Mutating a nanobody against an N-acetyltransferase domain-containing protein

The target, an N-acetyltransferase domain-containing protein: MSDVSAVEIVPFSIEHKQAFRDLNVEWISKYFKMEESDYKSLDHPQEYILDKGGYIAMALIDRKAVGSCALIKMAQDGNYEVAKMGVDPSIHGQGIGKQLGIHVINKAKELGATRLYIESNRILVPAVSLYKKLGFQEVSGIESPYERCDIQMEMILV

The starting nanobody binder, numbered sequentially along its chain: EVQLVESGGGLVQPGGSLTLSCAASGFVSSILIAAWYRQAPGKKRELVAGIEDPRNTDYMDSVKGRFTISRDNAKNSVYLQMNSLRAEDTAVYYCAALIKLRGLSGNAKAYWGQGTLVTVSS

Predicted starting complex, target first:
């Protein structure tokens, strides 16, 4: 069996900065436009994500970054946003997004999170489908900093 | 100006089939992603299926194996083949598409159709 490239999920470190940015700029700029919050998070992940108590997961295959997902700590205690899920489009059917999603949910539980929050767009069918399968449910009435956002989802953690 | 127009809804018996069509009109350069959503009475709108290209499709679990999304780029059209229909498939079905306009370089925009009613009843 020579068919397995093991996926390793590791915490972000400085050598992943360019890959984190590139993985997310790719889908954002392909489908939408970069917004102010994207520049903050992607150009300055230490300041806007990690220093504020957040977390970034990187998925690696053969030491190459092929995916990312972030937890951004929100102002309300116990609330984290799942954001900046980006997967290299050249990686076929390997479930990288699902593995990253499961990983960051587990990491959020370790951080004491009680609620996870997502902003997305309904046209991003693979993403919306994944989040529903992971247990997220749609919510309404929340203002978003992103013009591209037309669906908001949450997961209540025990 | 781009418009999405759905057609093909109607009344069908359980176990029956329907094909929904969605045509994009206007100065369309390309459809980047298309999707079908549905909304049953008293429920939230939910994803049914999405397509970027024939090898990159996604389905909600309850319709896998019964529904097929496809597209015809020459006609700027998107289809949803619905087989083995059940009462719980009764809903208004909405087409959505991320469309790049002809003559513009840059951002695409999401468009939504008005919806077409599918009723599955004995």
């Amino acid at each position: 069996m020579s068919d397995v490239s093991a996926v390793e999920i590791v915490p972000f470190s400085i050598e992943h900065k360019q890959a984190f940015r590139d993985l997310n700029v790719e889908w954002i700029s392909k489908y939408f436009k970069m917004e102010e919050s994207d520049y903050k998070s992607l150009d300055h992940p230490q300041e806007y994500i990690l220093d504020k108590g957040g977390y970034i997961a990187m998925a690696l295959i053969d030491r190459k970054a092929v995916g990312s997902c972030a937890l951004i700590k929100m102002a309300q205690d116990g609330n984290y946003e799942v954001a900046k899920m980006g997967v290299d489009p050249s990686i076929h059917g390997q479930g990288i997004g699902k593995q990253l999603g499961i990983h960051v949910i587990n990491k959020a539980k370790e951080l004491g999170a009680t609620r996870l929050y997502i902003e997305s767009n309904r046209i991003l069918v693979p993403a919306v489908s994944l989040y529903k399968k992971l247990g997220f449910q749609e919510v309404s009435g929340i203002e978003s900093p992103y013009e591209r956002c037309d669906i908001q989802m949450e997961m209540i953690l025990v | 100006e781009v418009q999405l127009v759905e057609s093909g809804g109607g009344l069908v018996q359980p176990g029956g089939s329907l094909t929904l069509s969605c045509a994009a009109s206007g100065f369309v350069s390309s459809i980047l992603i298309a999707a079908w959503y549905r909304q049953a009475p008293g429920k939230k709108r939910e994803l049914v299926a999405g397509i970027e290209d024939p090898r990159n499709t996604d389905y909600m679990d309850s319709v896998k194996g019964r529904f097929t999304i496809s597209r015809d780029n020459a006609k700027n059209s998107v289809y949803l083949q619905m087989n083995s229909l059940r009462a719980e498939d009764t809903a208004v079905y909405y087409c959505a598409a991320l469309i790049k306009l002809r003559g513009l370089s840059g951002n695409a925009k999401a468009y939504w159709g008005q919806g077409t009613l599918v009723t599955v009843s004995s």

All structures, and all judgments of whether a mutation helped or hurt binding, were computed rather than measured.

1. Following D58E+A96Y, the complex showed greatly impaired predicted binding, so the starting design was kept. The binder's D58, in CDR2, had rested against target V125 and hydrogen-bonded to target S129, while its A96, at the base of CDR3, grazed target I123. The mutant could not be placed reliably on the target. Both replacements were larger, so crowding was a plausible cause, but either could have been responsible.

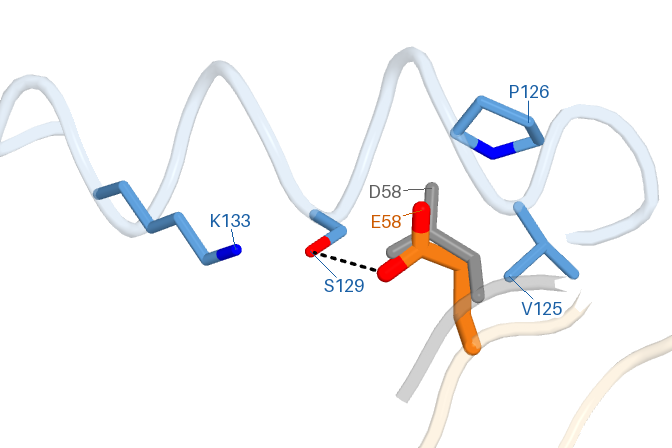
D58E near target V125, P126, S129 and K133, with the old side chain gray, the new one orange and the target's residues blue. These views use one predicted model apiece and draw its polar contacts as dashes; the discussion ignores those that don't recur across predictions.

2. Here is what A35H+Y59F did to the binder: it sharply lowered predicted affinity, and the pair was dropped. Binder A35 in CDR1 had lain just within reach of target I123 and V125, and binder Y59 in CDR2 had brushed target S129 and K133. No dependable complex emerged. A bulky, polar histidine may have suited the hydrophobic patch poorly, though the loss of the tyrosine hydroxyl could also have mattered.

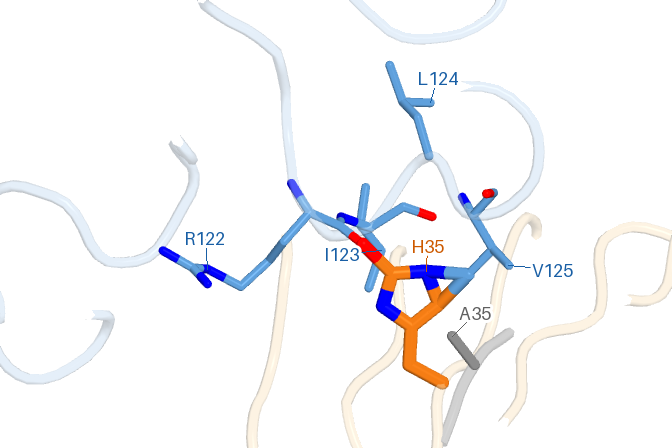
A35H beside target R122, I123, L124 and V125.

3. The binder bearing N107G+A110V far outperformed the starting design in predicted binding and became the best design so far. Both mutations lay in CDR3. Glycine gave up the contact that N107 had made with target K33, while valine reached target I123, where A110 had made no lasting contact. The added hydrophobic packing offered a natural explanation, but glycine might also have let the loop settle differently, and the two effects were not separated.

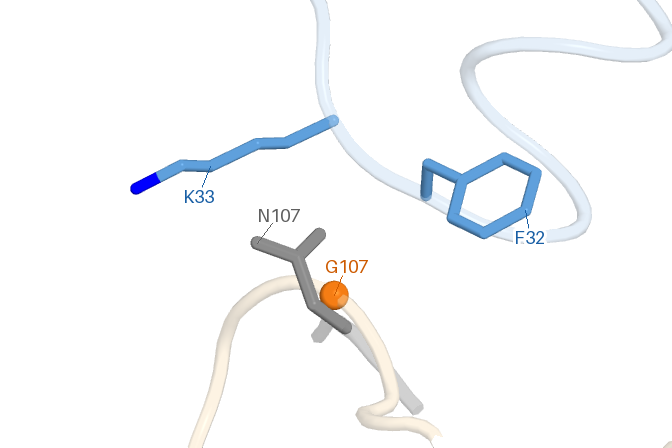
N107G with target F32 and K33.

4. With A96Y+A97I, predicted binding came out much weaker than for the best design so far, and both alanines were retained. These neighbours at the start of CDR3 had each made only glancing contact with target I123, and the mutant had no trustworthy placement. A small residue near a hydrophobic side chain does not always mark a cavity to fill: here there may have been no room for extra bulk, either at the interface or within the nanobody.

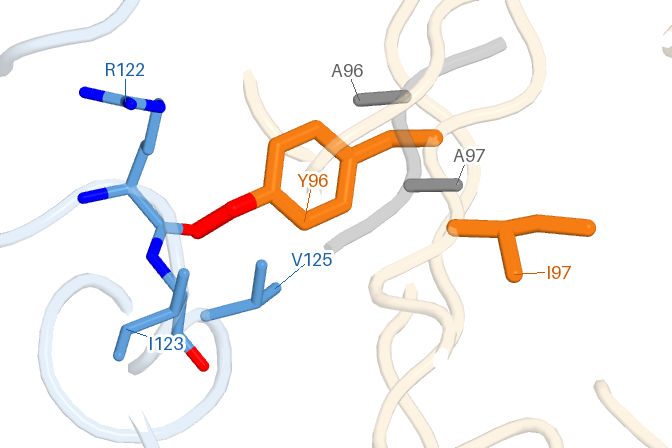
A96Y+A97I near target R122, I123 and V125.

5. Following E52R+G107D, modelled binding was severely impaired, and neither mutation was kept. Binder E52 in CDR2 had formed a salt bridge with target K30, and had both hydrogen-bonded to and leaned on target Y31. Binder G107 had no stable partner. The new contacts could not be established, but arginine would have put a positive charge beside the target's lysine, probably turning attraction into repulsion. The aspartate may have added a cost of its own.

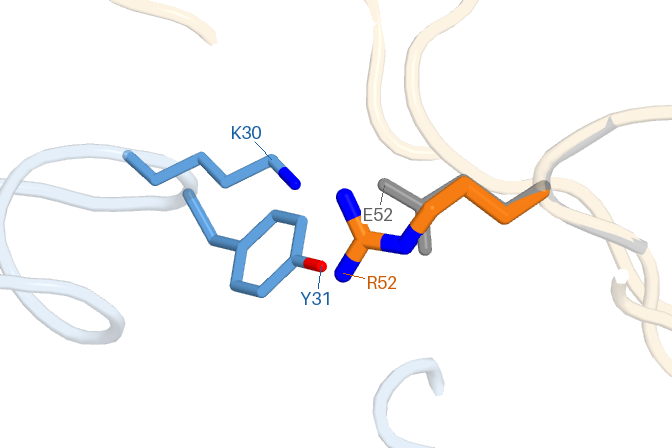
E52R laid onto the earlier design's pose, with target K30 and Y31.

6. What V28I+A34M did to the binder was raise its predicted affinity, making this the best design so far. Neither new CDR1 residue held a steady contact with the target, although A34 had skimmed target I123. Nearby, binder L32 recovered the packing against target Y31 seen in the starting design. Direct contacts at the mutated sites did not explain the gain, which may have come from a shift in how CDR1 was supported.

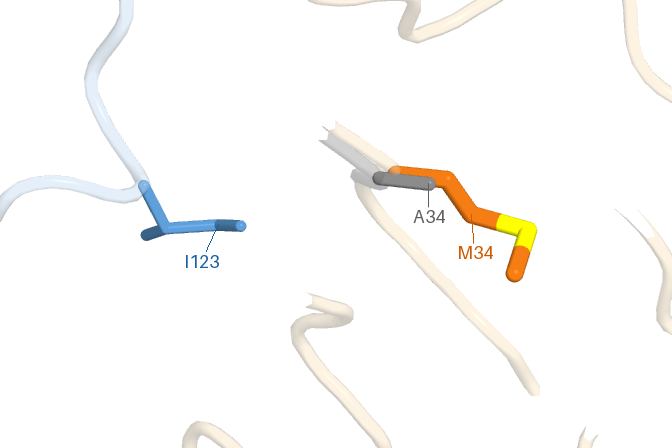
A34M and target I123.

7. The binder bearing L98I+G107V was predicted to fall far short of the best design so far and was set aside. In CDR3, L98 had nestled against target Y31 and I123, and G107 had lightly touched target F32 and K33. No convincing binding arrangement was found. Isoleucine is as hydrophobic as leucine but branches closer to the backbone, so shape may have mattered at 98. Valine could equally have restricted the loop at 107.

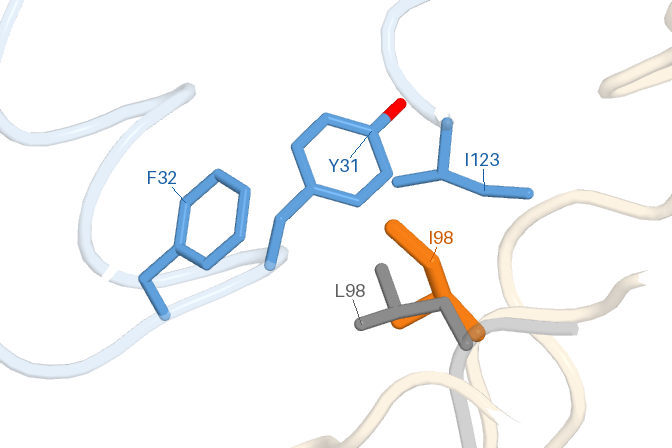
L98I among target Y31, F32 and I123.

8. With I33T+L98S, computed binding came out far weaker, leaving the best design so far unchanged. Binder I33 in CDR1 and L98 in CDR3 had each contacted both target Y31 and I123. Threonine kept the I123 contact and hydrogen-bonded to Y31, while serine retained only Y31. Elsewhere, binder L32 gained contact with target K30, and binder E52 lost its packing against target Y31. The new hydrogen bond apparently could not make up for stripping nonpolar surface from this patch.

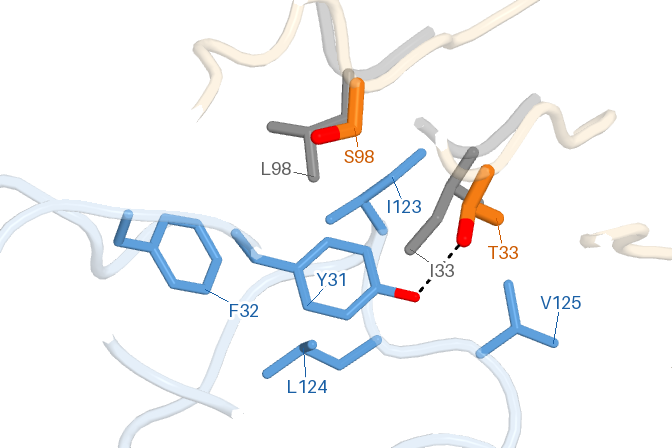
I33T+L98S with target Y31, F32 and I123 to V125.

9. Following G50D+G107P, the complex showed much poorer predicted binding, and the pair was discarded. Binder G50 in CDR2 had sat at the edge of target V125, and binder G107 near target F32 and K33. The mutant was modelled in a different pose, with D50 forming a salt bridge to target K98 and P107 lying against target V10. These new contacts probably reflected disruption of the original fit, so they were no evidence of an improved interface.

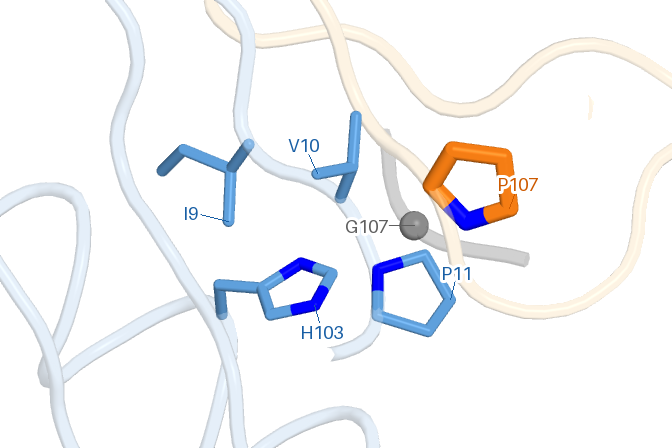
G107P with the old binder laid onto the new pose, near target I9, V10, P11 and H103.

10. The effect of D58M+L98I was a steep fall in predicted affinity, so neither was carried forward. Binder D58 had been in contact with target V125, and binder L98 with target Y31 and I123. The mutant's position on the target remained uncertain. L98I had now fared badly with two different partners, which strengthened the suspicion that leucine's shape mattered, although it had not been tested alone.

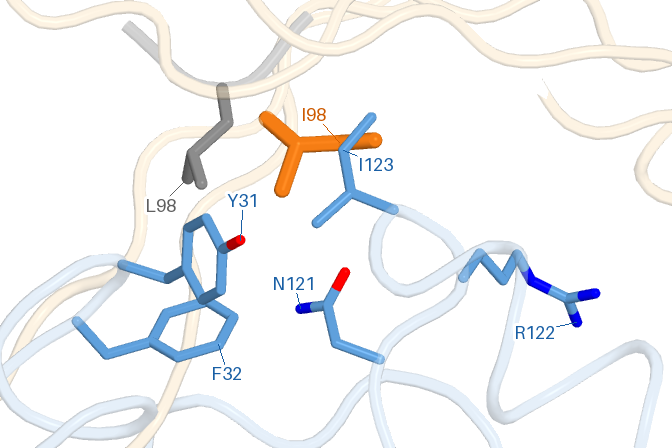
L98I laid onto the earlier design's pose, near target Y31, F32 and N121 to I123.

11. The binder bearing I33R+L98D greatly underperformed the best design so far in predicted binding and was dropped. The two binder side chains that had shared target Y31 and I123 were now both charged, and no reliable complex was obtained. Burying a charge means giving up its interactions with water, and a surface made of tyrosine and isoleucine probably offered little in return.

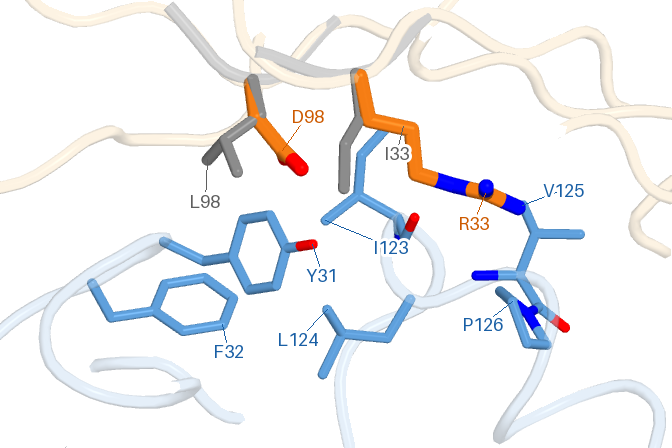
I33R+L98D laid onto the earlier design's pose, with target Y31, F32 and I123 to P126.

12. With L32I+V110G, binding was predicted to be much weaker than for the best design so far, which stayed in place. Binder L32 in CDR1 had lain against target Y31, and binder V110 against target I123. The mutant yielded no credible pose to inspect. Glycine removed the side chain that reached I123, and isoleucine altered the branching next to the tyrosine ring, so either could have loosened the hydrophobic packing.

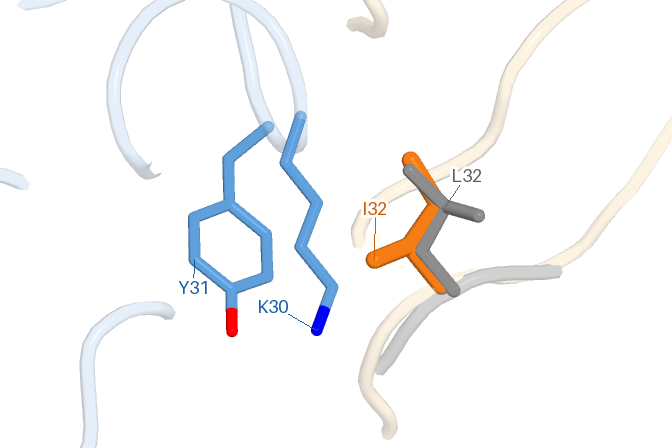
L32I beside target K30 and Y31.

13. Following L32V+G50R, computed binding deteriorated sharply, and both mutations were rejected. Binder L32 had met target Y31, while binder G50 had only just reached target V125. The mutant could not be positioned with any certainty. Valine may have been too short to reach the tyrosine, and arginine may not have fitted where glycine had been. Both charged replacements at 50 had now appeared in poorer designs, though each came with another mutation.

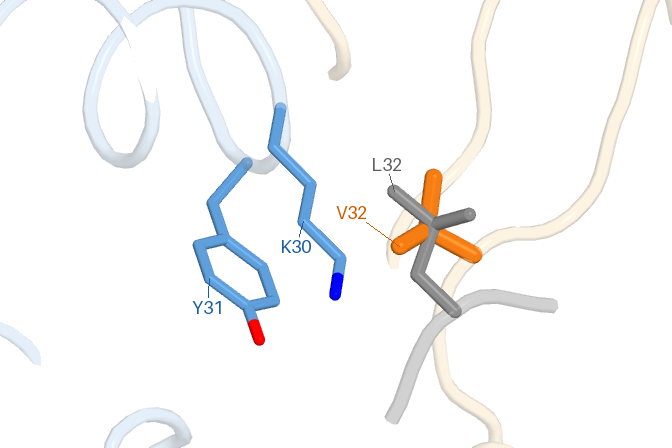
L32V beside target K30 and Y31.

14. Here is what S29F+D58V did: it lowered expected affinity by a wide margin, and the design was not kept. Binder S29 in CDR1 had no regular target partner, whereas binder D58 adjoined target V125. Valine might have seemed a good match for another valine, yet no well-defined complex resulted, and the contacts left the loss unexplained. Glutamate, methionine and valine at 58 had all accompanied large losses, hinting that aspartate did more there than supply packing.

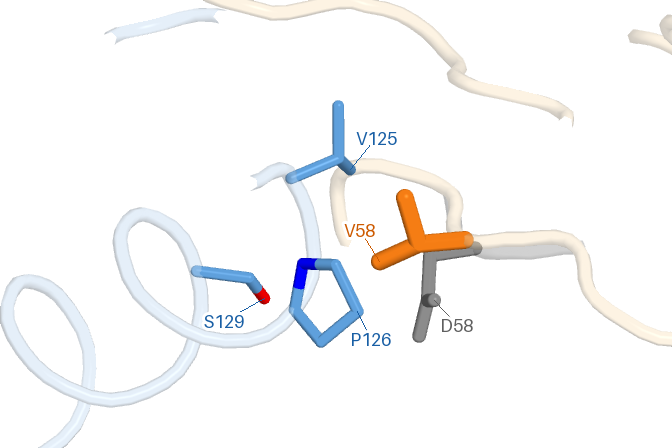
D58V laid onto the earlier design's pose, with target V125, P126 and S129.

15. The binder bearing A97Q+L98K trailed far behind the best design so far in predicted binding and was abandoned. Binder A97 had been marginally in touch with target I123, and binder L98 had fitted against target Y31 and I123. The mutant found no settled placement. With serine, aspartate and now lysine at 98 all appearing in much poorer designs, a need for nonpolar surface seemed the simplest reading, though glutamine at 97 could also have caused crowding.

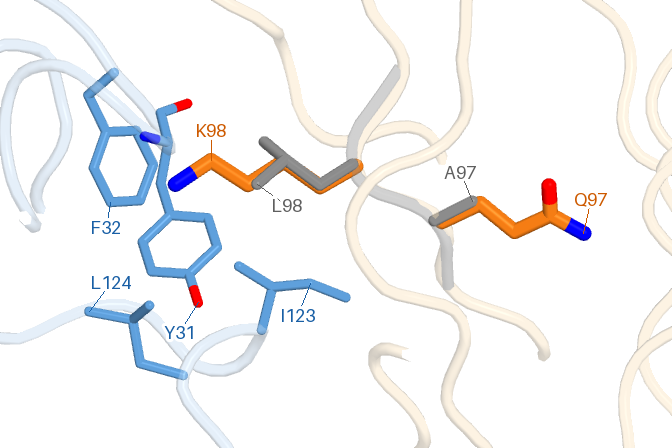
A97Q+L98K laid onto the earlier design's pose, near target Y31, F32, I123 and L124.

16. With L32D+G107D, modelled binding came out far weaker than for the best design so far, and the pair was dropped. Binder position 32 traded its packing against target Y31 for a salt bridge with target K30, and D107 formed another with target K33. Meanwhile, binder K44 lost its hydrogen bond to the backbone of target E138, and binder E52 its packing against target Y31. Salt bridges exposed to water often contribute little, and these two apparently did not repay what was lost.

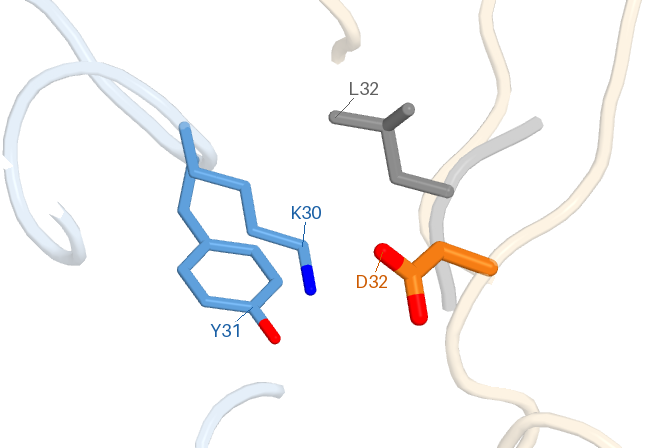
L32D with target K30 and Y31.

17. Following N56G+A108G, the complex showed improved predicted binding, and both mutations were kept. Binder position 56, in CDR2, had no persistent target contact before or after. In CDR3, A108 had only grazed target Y31, but G108 made a backbone-to-backbone hydrogen bond with it. Binder G107 gained a similar bond to target F32, and binder R55 came to rest on target P126. Glycine's conformational freedom may have let both loops approach more closely, though neither mutation could be credited alone.

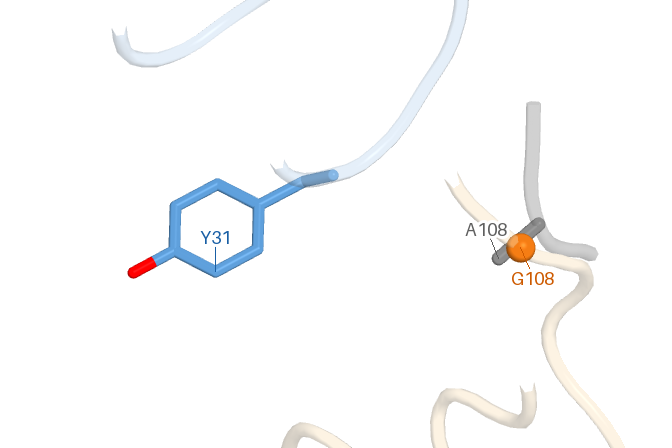
A108G and target Y31.

The best design overall carried V28I+A34M+N56G+N107G+A108G+A110V. It was predicted to bind far better than the starting nanobody, and its interface was modelled with confidence.

Its sequence: EVQLVESGGGLVQPGGSLTLSCAASGFISSILIMAWYRQAPGKKRELVAGIEDPRGTDYMDSVKGRFTISRDNAKNSVYLQMNSLRAEDTAVYYCAALIKLRGLSGGGKVYWGQGTLVTVSS

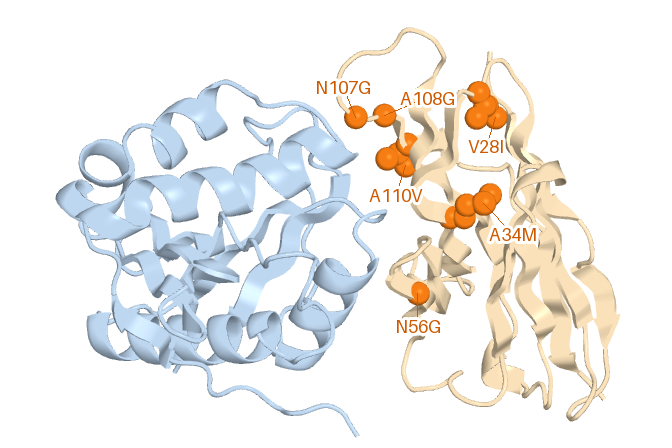
The whole final complex, with the target pale blue, the binder pale orange and the side chains that differ from the start as orange spheres.

Against this target, the predictions favor hydrophobic coverage of target Y31 and I123. Binder I33 and L98 contacted both, with L32 on the tyrosine and V110 on the isoleucine. Aliphatic side chains appear to suit these four positions, with leucine preferred at 32 and 98. Alongside them, glycines at binder 107 and 108 appear to let CDR3 pair its backbone with that of target F32 and Y31. Binder I28, M34 and G56 belonged to favored designs without making steady contacts themselves.

Around that centre, the predictions favor an acidic E52 on the binder, facing target K30 and Y31, and retaining binder D58 beside target V125. Binder R55 lay against target H92 and P126. The framework also took part, although it was never varied: Y37 and W112 met target R122, L47 met target V125, K44 met target E138, and D61 formed a salt bridge with target K133.

The predictions disfavor polar or charged residues at binder 32, 33 and 98, charge reversal at 52, and larger side chains at the small residues A35, G50, A96 and A97. They also argue against trading hydrophobic packing for peripheral salt bridges. Because every design changed two residues at once, each of these single-position preferences remains an inference.